Optimizing an antibody Fv against a SpoVT-AbrB domain-containing protein

The target is a SpoVT-AbrB domain-containing protein from Bacillaceae, possibly one domain of it: MKKGPFFVKIWSNGQVMIPSYIRKKLNIQSGERVIVRTDGRTIQLMKNDSSTFENETIISSKGTVTIPSEIRNLCDIDVGEKLKIDWNEAMQKITFSLPDHMSTLSS

The starting binder is an antibody Fv: VH: QVQLQESGPGLVKPSQTLSLTCSFSGFSLSTKYVSVGWIRQPSGKGLEWLAHIKYDDSKYYNPSLKSRLTISKDTSKNQVSLKITSVTAADTAVYFCAHSGGRSGGFAYWGQGTLVTVSS VL: DIQMTQSTSSLSASVGDRVTITCRASQSFISILNWYQQKPGKAVKLLIYYASELQSGVPSRFSGSGSGTDYTLTISSLQQEDFATYFCQQRGVSHITFGQGTKLEIK

Predicted complex (target, then binder):
């Protein structure tokens, strides 16, 4: 059962925590490699994809992932901003988004 | 309310430096994530991005032209300037400046453009 | 470096037609794609940003779609004022590239 919405804070080193509930649902382990994608308004994490145009990062022992600086610059993400986090169990995908990019309908 | 207007010399001789100024109102270059860019269009041709400058003074240049381009801003005057050195006939174009603000992803507001002709 | 190709340089259509304009990136997984409209004597107008988001003040008959390398702009019911040149634009971290343009003409 999905509980939401979840929000995570981005820290000064570009790290975000993946909540343990989500890590358990997606069977994400410490040390696992993930591919980081962006559409400029969202940041997507997916397990292993061999694309040459995607950044790769590693899930830390504490369950954090570092958003690459290129992607943070492209998305204009500030240190300390809260990102909405969603996941899709069937696609094995995690999505981070800035609330301002999502809609003016977030009342 | 956002408005941009380009000004330039109209006619420039080959080998000279082309200087362009974008004067704008309705926004400030000190506002976070704001940027102003320069785009040109030769007659009957497509759009070519030249450079842009961000609120934090970060500067980005088209790699094929980078050695000839200098972009700068004067935040207190609401102006952005572009210089293109060693011009040739290939630099004849309409020059636009444009605003990108917030996290919009694109150039939301454009000037009307100014024609620059490089001719001896 | 990513090149944007609009394979159709000119397209003829009638008022009321559904029109689709295509844009292809030379590399997959680019994520920031914008669409612009240009008419002689008028300022260039942003129509679509982030591939599918409608800019404020743009009529709802305009829509954008696509991901990876293939993107489309669709006008669901062409109006007289829509005859113009349309450009796609890719925004990367370090540079920006426009497609060559597609001129939409009255049939």
């Amino acid at each position: 059962m999905k509980k939401g919405p979840f929000f995570v804070k981005i820290w000064s080193n570009g790290q975000v925590m993946i909540p343990s509930y989500i890590r358990k649902k997606l069977n994400i382990q410490s040390g696992e490699r993930v591919i980081v994608r962006t559409d400029g308004r969202t940041i997507q994490l997916m397990k292993n994809d061999s694309s040459t145009f995607e950044n790769e990062t590693i899930i830390s022992s504490k369950g954090t992932v570092t958003i690459p600086s290129e992607i943070r610059n492209l998305c204009d993400i500030d240190v300390g901003e809260k990102l909405k986090i969603d996941w899709n169990e069937a696609m094995q995908k995690i999505t981070f988004s800035l609330p301002d990019h999502m809609s003016t309908l977030s009342s | 309310q956002v408005q941009l207007q380009e000004s330039g010399p109209g006619l420039v001789k080959p080998s000279q430096t082309l200087s362009l100024t974008c004067s704008f109102s309705g926004f400030s270059l000190s506002t976070k994530y704001v940027s102003v860019g320069w785009i040109r269009q030769p007659s009957g041709k497509g759009l070519e991005w030249l450079a842009h400058i961000k609120y934090d003074d970060s500067k980005y240049y088209n790699p094929s032209l980078k050695s000839r381009l200098t972009i700068s801003k004067d935040t207190s005057k609401n102006q952005v300037s572009l210089k293109i050195t060693s011009v040739t006939a290939a630099d004849t174009a309409v020059y636009f400046c444009a605003h990108s603000g917030g996290r919009s992803g694109g150039f939301a507001y454009w000037g009307q453009g100014t024609l620059v002709t490089v001719s001896s | 470096d990513i090149q944007m190709t609009q394979s159709t340089s000119s397209l003829s259509a009638s008022v009321g037609d559904r029109v689709t304009i295509t844009c292809r990136a030379s590399q997959s997984f680019i994520s920031i794609l914008n669409w612009y409209q240009q008419k002689p004597g008028k300022a260039v107008k942003l129509l679509i940003y982030y591939a599918s988001e409608l800019q404020s003040g743009v009529p709802s008959r305009f829509s954008g779609s696509g991901s990876g390398t293939d993107y489309t702009l669709t006008i669901s019911s062409l109006q007289q004022e829509d005859f113009a040149t349309y450009f796609c634009q890719q925004r990367g971290v370090s540079h920006i590239t426009f497609g060559q343009g597609t001129k939409l003409e009255i049939k």

All structures and outcomes here are computed, and none comes from measurement. Binder residues carry the prefix H: (heavy chain) or L: (light chain), while target residues have none. Numbering is sequential along each chain.

The site is largely acidic. In the starting complex, H:K54, H:K32 and H:R103 form salt bridges with D76, D78 and E81, respectively. The light chain covers the helical residues E70 and L74 and a loop bearing G40 and R41. Each variant is made from, and compared with, the best design so far, called the parent.

1. The first variant combines L:F29N and L:Y50L. In CDR-L1, L:F29 grazes F53, while L:Y50 in CDR-L2 rests on G40 and R41. This variant is predicted to bind about as well as the parent, which is kept. The asparagine lies against E54, and the leucine retains both loop contacts, with a backbone hydrogen bond to R41. Covering this loop may not require an aromatic ring.

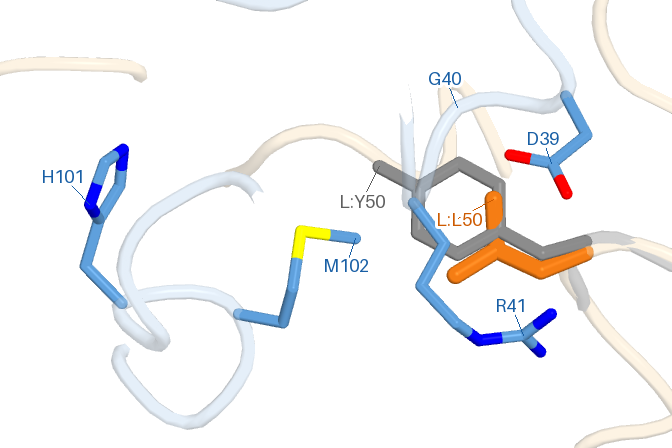
L:Y50L is shown near G40 and R41, with the old side chain gray, the new one orange and target residues blue. Dashes in these pictures mark polar contacts in a single prediction; a bond that most other predictions lack is treated as absent in the text.

2. L:F29Y adds a hydroxyl to the ring near F53, and L:V93Y replaces a CDR-L3 valine that contacts E70. Swapping in these tyrosines is expected to leave a weaker binder. No reliable pose emerges, so contacts cannot explain the loss.

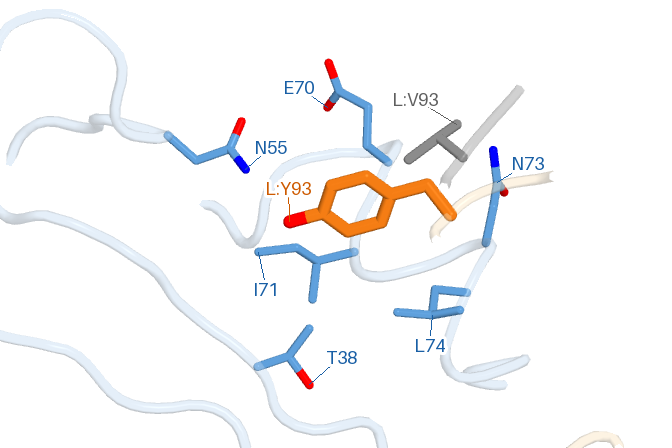
L:V93Y is shown with E70, I71, N73 and L74.

3. L:R91K and L:V93P both alter CDR-L3. The arginine pairs with D76 and hydrogen-bonds to the L74 backbone, and the valine sits against E70. Predicted binding after these mutations is stronger, and the variant becomes the parent. The lysine keeps the backbone bond but gives up the salt bridge, the proline reaches both E70 and L74, and H:H99 meets L105. Proline may help by stiffening the loop while covering more nonpolar surface, although its effect cannot be separated from the lysine's.

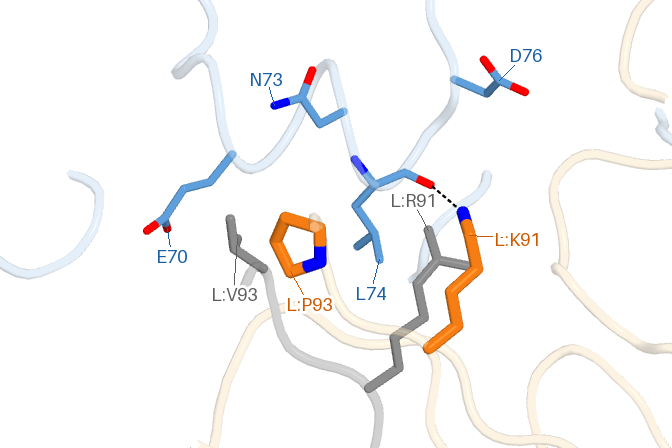
L:V93P and L:R91K are shown with E70, N73, L74 and D76.

4. L:F29Y is now paired with L:G92L. In the parent, the phenylalanine only brushes E54, and the glycine L74. Modelled affinity improves over the parent, and both mutations are carried forward. The tyrosine rests on E54 and hydrogen-bonds to E70. The leucine makes little contact itself, but neighbouring L:K91 now packs against L74, and H:Y33 moves its hydrogen bond from D78 to E81. The gain could come from the new hydroxyl, a better-seated CDR-L3, or both.

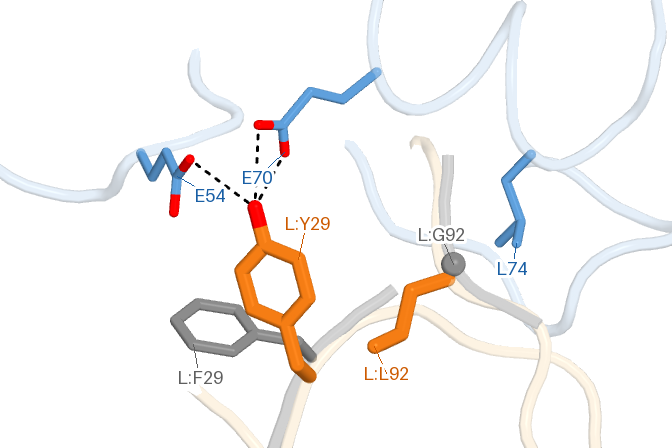
L:F29Y and L:G92L are shown with E54, E70 and L74.

5. H:R103G and L:I30L come next. The CDR-H3 arginine hydrogen-bonds to the backbone of C75 and D76, forms a salt bridge with E81 and lies against L98 and H101. The isoleucine sits among T38, E70, I71 and L74. With these mutations, engagement is predicted to be impaired. The pose shifts, the glycine makes only glancing contacts, and the leucine retains just I71. H:K32 trades D78 for E81, and L:Y29 loses its bond to E70. Both mutations strip away contacts, so either may be responsible.

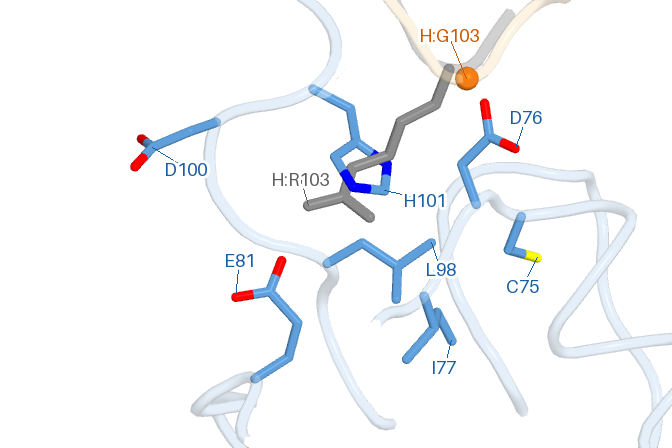
H:R103G is shown with C75, D76, E81, L98 and H101.

6. L:K91Q replaces the lysine that packs against L74 and bonds to its backbone, and L:P93I replaces the proline spanning E70 and L74. This variant is computed to bind worse than the parent. In a shifted pose, the glutamine lacks the backbone bond and the isoleucine reaches only E70. CDR-L1 gains backbone hydrogen bonds with T38, but these apparently cannot offset a looser hold on L74 and the loss of some heavy-chain contacts.

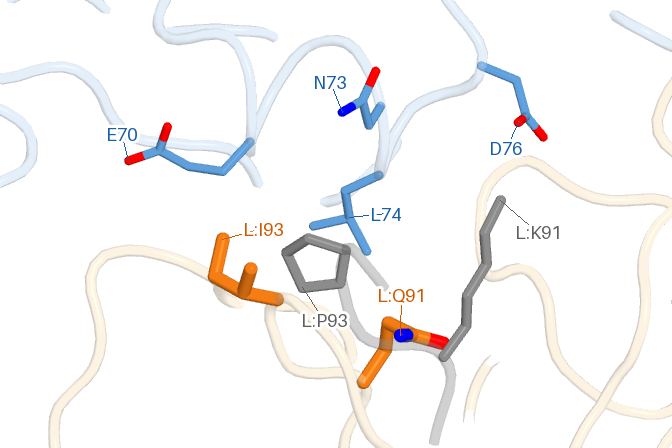
L:P93I and L:K91Q are shown with E70, N73, L74 and D76.

7. L:Y29I and L:I30L change adjacent CDR-L1 residues. The tyrosine engages E54 and E70, and the isoleucine fits between T38 and the helix bearing I71 and L74. The swap is expected to leave a much weaker binder. Isoleucine cannot supply the tyrosine's hydroxyl bond to E70, but without a dependable pose any explanation is conjecture.

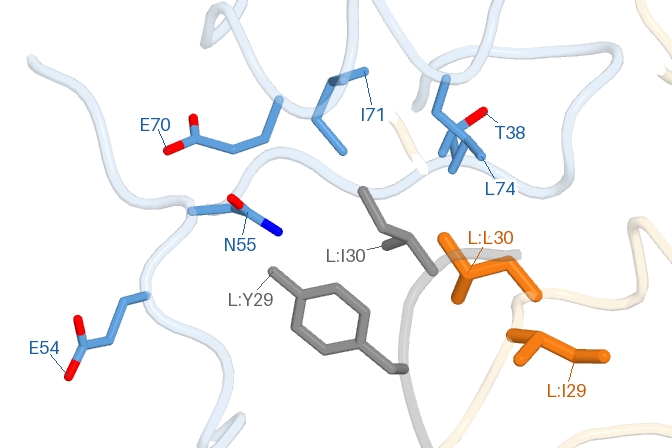
L:I30L and L:Y29I are shown with T38, E54, E70, I71 and L74.

8. H:K32S replaces the CDR-H1 lysine paired with D78, and H:G102N replaces a CDR-H3 glycine that skims M102 and S103. Predicted binding is weaker. The serine finds no lasting partner, the asparagine hardly reaches H101, and H:R103 loses its packing against D76. H:Y33 gains contacts with D78 and H101. Losing a salt bridge on this acidic surface is a plausible cause, though the asparagine may also disturb its loop.

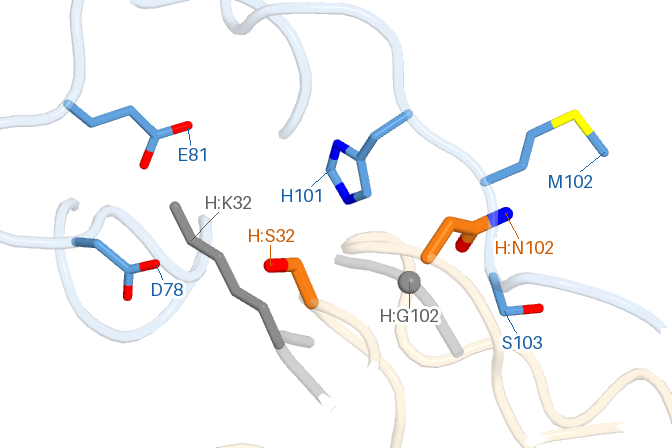
H:G102N and H:K32S are shown with D78, H101, M102 and S103.

9. H:A108N alters a CDR-H3 alanine in slight contact with T104, and L:I30H alters the isoleucine among T38, E70, I71 and L74. Modelled affinity is roughly retained, and the parent stays. The asparagine has no stable contact. The histidine keeps T38 and I71 and adds a hydrogen bond to N55, which may compensate for the packing lost at E70 and L74.

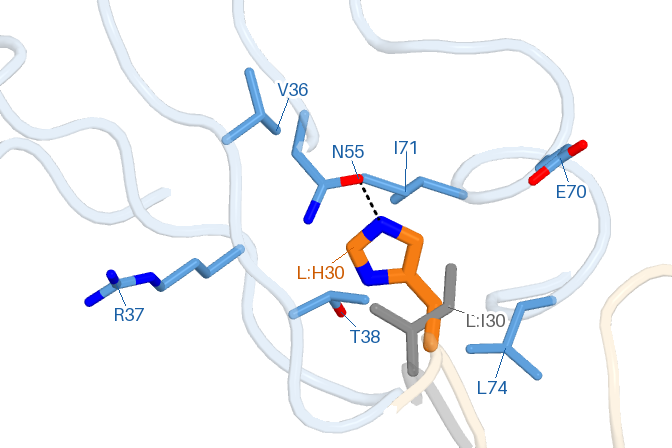
L:I30H is shown with T38, N55, E70, I71 and L74.

10. H:Y60D changes a CDR-H2 tyrosine that grazes N73, while L:P93I again replaces the proline on E70 and L74. If the binder takes on both, its engagement is predicted to be severely impaired. The aspartate makes no steady contact, the isoleucine again misses L74, and H:R103 loses its bond to C75. Both variants containing L:P93I fare poorly, which suggests a preference for proline. Added negative charge near an acidic site may deepen the loss here.

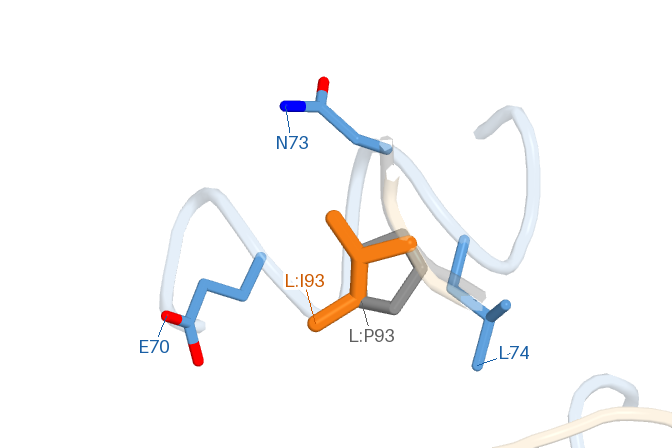
L:P93I is shown with E70, N73 and L74.

11. H:Y55F and H:Y109F each remove a hydroxyl. H:Y55 in CDR-H2 hydrogen-bonds to D78, and H:Y109 in CDR-H3 to the L105 backbone. The variant is computed to bind about the same, and the parent is kept. Both bonds disappear, as do the contacts of H:R103 with C75. These bonds seem to contribute little, perhaps because water can satisfy the same groups.

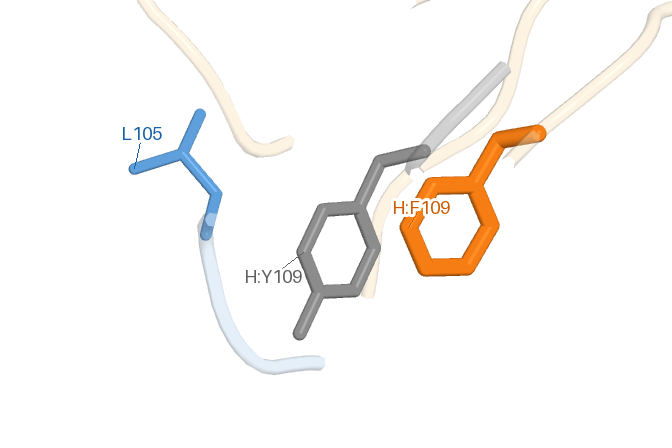
H:Y109F is shown with L105.

12. H:R103Y replaces the arginine that engages C75, D76 and E81, and L:S31R replaces a CDR-L1 serine lightly touching D39 and L74. Swapping these in is expected to leave a far weaker binder. The pose moves, and the tyrosine lies on P99 and H101 with none of the arginine's polar bonds. L:R31 gains no real contact, although H:K32 picks up E81. Net charge is unchanged, so the placement of a positive group appears to matter more than the total.

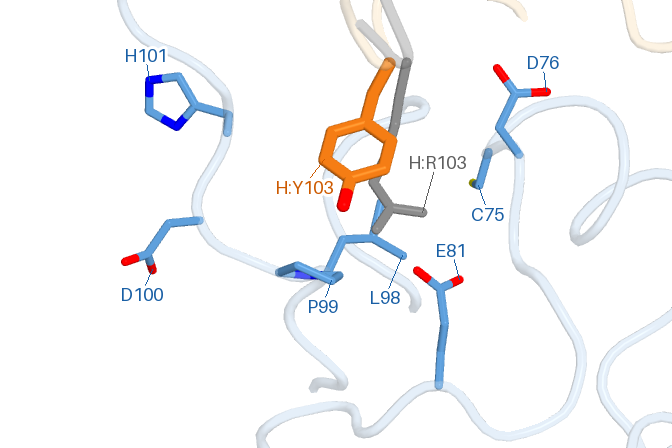
H:R103Y is shown with C75, D76, E81, P99 and H101.

13. H:Y33F removes the CDR-H1 hydroxyl bonded to E81, and H:G102P replaces the glycine beside M102 and S103. Predicted binding is stronger, and this variant becomes the parent. In a shifted pose, the phenylalanine packs against D76, I77, D78 and M102. The proline and H:R103 also meet M102, the H:R103 backbone bonds to D76, and L:Y29 reaches R37. This packing, perhaps aided by a stiffer CDR-H3, seems to outweigh the lost bonds from H:K54 to D76 and from H:Y55 to D78. Neither mutation can be credited alone.

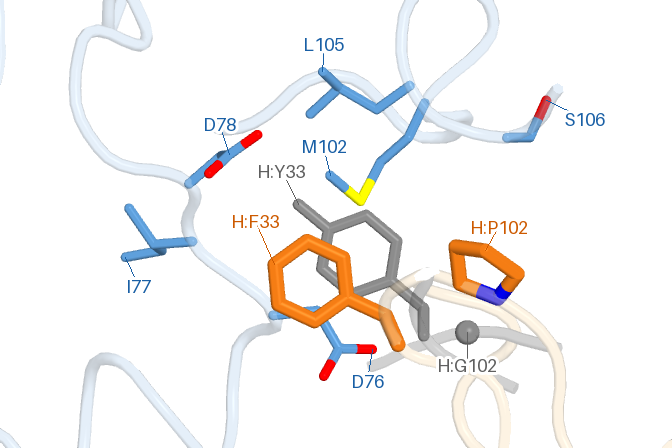
H:Y33F and H:G102P are shown with D76, I77, D78 and M102, the old binder laid onto the new pose.

14. L:I30T and L:I32P replace two CDR-L1 isoleucines. The first now contacts T38, N55 and I71, and the second G40 and L74. Modelled affinity falls far below that of the parent. The pose changes, leaving the threonine on T38 and D39 and the proline on G40 alone, while H:F33 and H:R103 lose M102. The larger nonpolar side chains are probably needed to reach I71 and L74, and proline may also distort the loop.

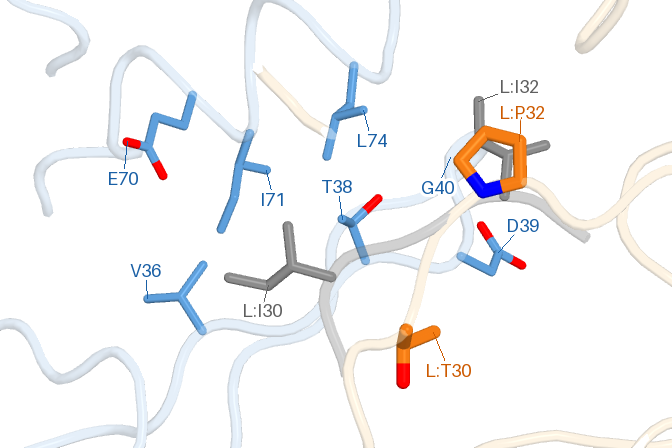
L:I30T and L:I32P are shown with T38, D39, G40, I71 and L74.

15. H:F33R replaces the ring lying on D76, I77, D78 and M102, and H:R103H replaces the arginine bonded to C75, D76 and E81. With this pair, engagement is predicted to be greatly impaired. The binder shifts, and H:R33 takes over the E81 salt bridge and a bond to the D76 backbone, while the histidine contacts only H101. H:K32 and H:K54 also gain salt bridges. Extra charge pairs apparently cannot replace the combined fit of phenylalanine and arginine.

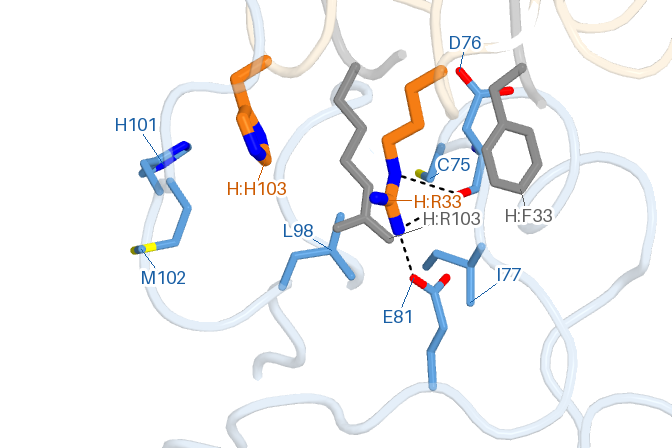
H:R103H and H:F33R are shown with D76, E81, L98, H101 and M102.

16. L:S52F alters a CDR-L2 serine at the edge of R41, and L:K91Y alters the lysine against L74. The two aromatic residues are expected to leave a much weaker binder. The phenylalanine has no lasting contact, the tyrosine still meets L74, and CDR-L1 rearranges some of its contacts. These changes do not explain so large a loss, although removing a positive charge near the acidic surface may contribute.

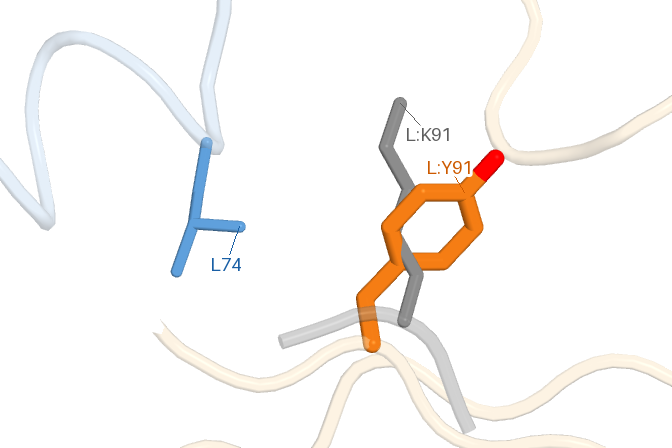
L:K91Y is shown with L74.

17. H:G101A adds a methyl group to a CDR-H3 glycine that brushes D76, and L:P93D replaces the proline on E70 and L74. Predicted binding is far weaker. In the altered pose, the alanine only grazes L105 and the aspartate lies against E70 without reaching L74. H:F33 loses M102, and L:Y29 loses a backbone bond with T38. Repulsion between the aspartate and E70 is a likely factor, though CDR-H3 may also need the freedom of glycine.

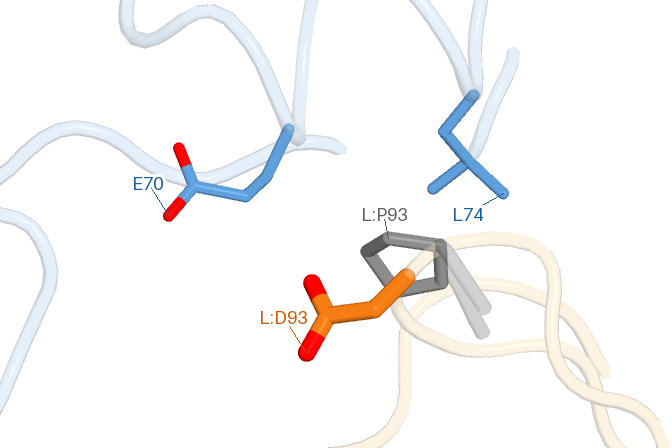
L:P93D is shown with E70 and L74.

The best design is variant 13, which carries H:Y33F, H:G102P, L:F29Y, L:R91K, L:G92L and L:V93P. It is predicted to bind far better than the starting Fv, and its interface is modelled with confidence.

Its sequence is: VH: QVQLQESGPGLVKPSQTLSLTCSFSGFSLSTKFVSVGWIRQPSGKGLEWLAHIKYDDSKYYNPSLKSRLTISKDTSKNQVSLKITSVTAADTAVYFCAHSGPRSGGFAYWGQGTLVTVSS VL: DIQMTQSTSSLSASVGDRVTITCRASQSYISILNWYQQKPGKAVKLLIYYASELQSGVPSRFSGSGSGTDYTLTISSLQQEDFATYFCQQKLPSHITFGQGTKLEIK

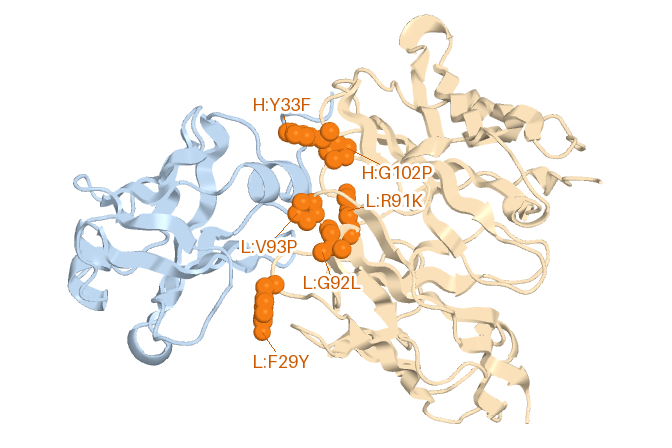
The final complex is shown with the target pale blue, the binder pale orange and side chains that differ from the start as orange spheres.

Against this target, the predictions favor well-placed positive charges surrounded by close packing. On the heavy chain, this means an arginine, H:R103, that reaches E81 and the backbone of C75 and D76, and a lysine, H:K32, paired with D78. Beside them, the nonpolar rings of H:F33 and H:P102, favored as a pair, cover M102, with the phenylalanine also lying along D76 to D78.

On the light chain, the predictions favor enclosing L74 with L:I32, L:K91 and L:P93, possibly supported by L:L92. L:Y29 packs against R37 and E54, and its backbone and that of L:S31 hydrogen-bond with T38. Position L:30 suits a side chain that spans T38 and I71, as isoleucine and histidine do. Tyrosine or leucine at L:50 covers G40 and R41, and the acidic L:E53 pairs with R41.

The hydroxyls of H:Y55 and H:Y109 appear dispensable, and more salt bridges do not guarantee better predicted binding. Because the mutations come in pairs, each warning is an inference, but the predictions argue against replacing H:R103, removing the charge of H:K32 or L:K91, shrinking the CDR-L1 isoleucines, giving up L:P93, or placing an acidic side chain beside the helix that bears E70.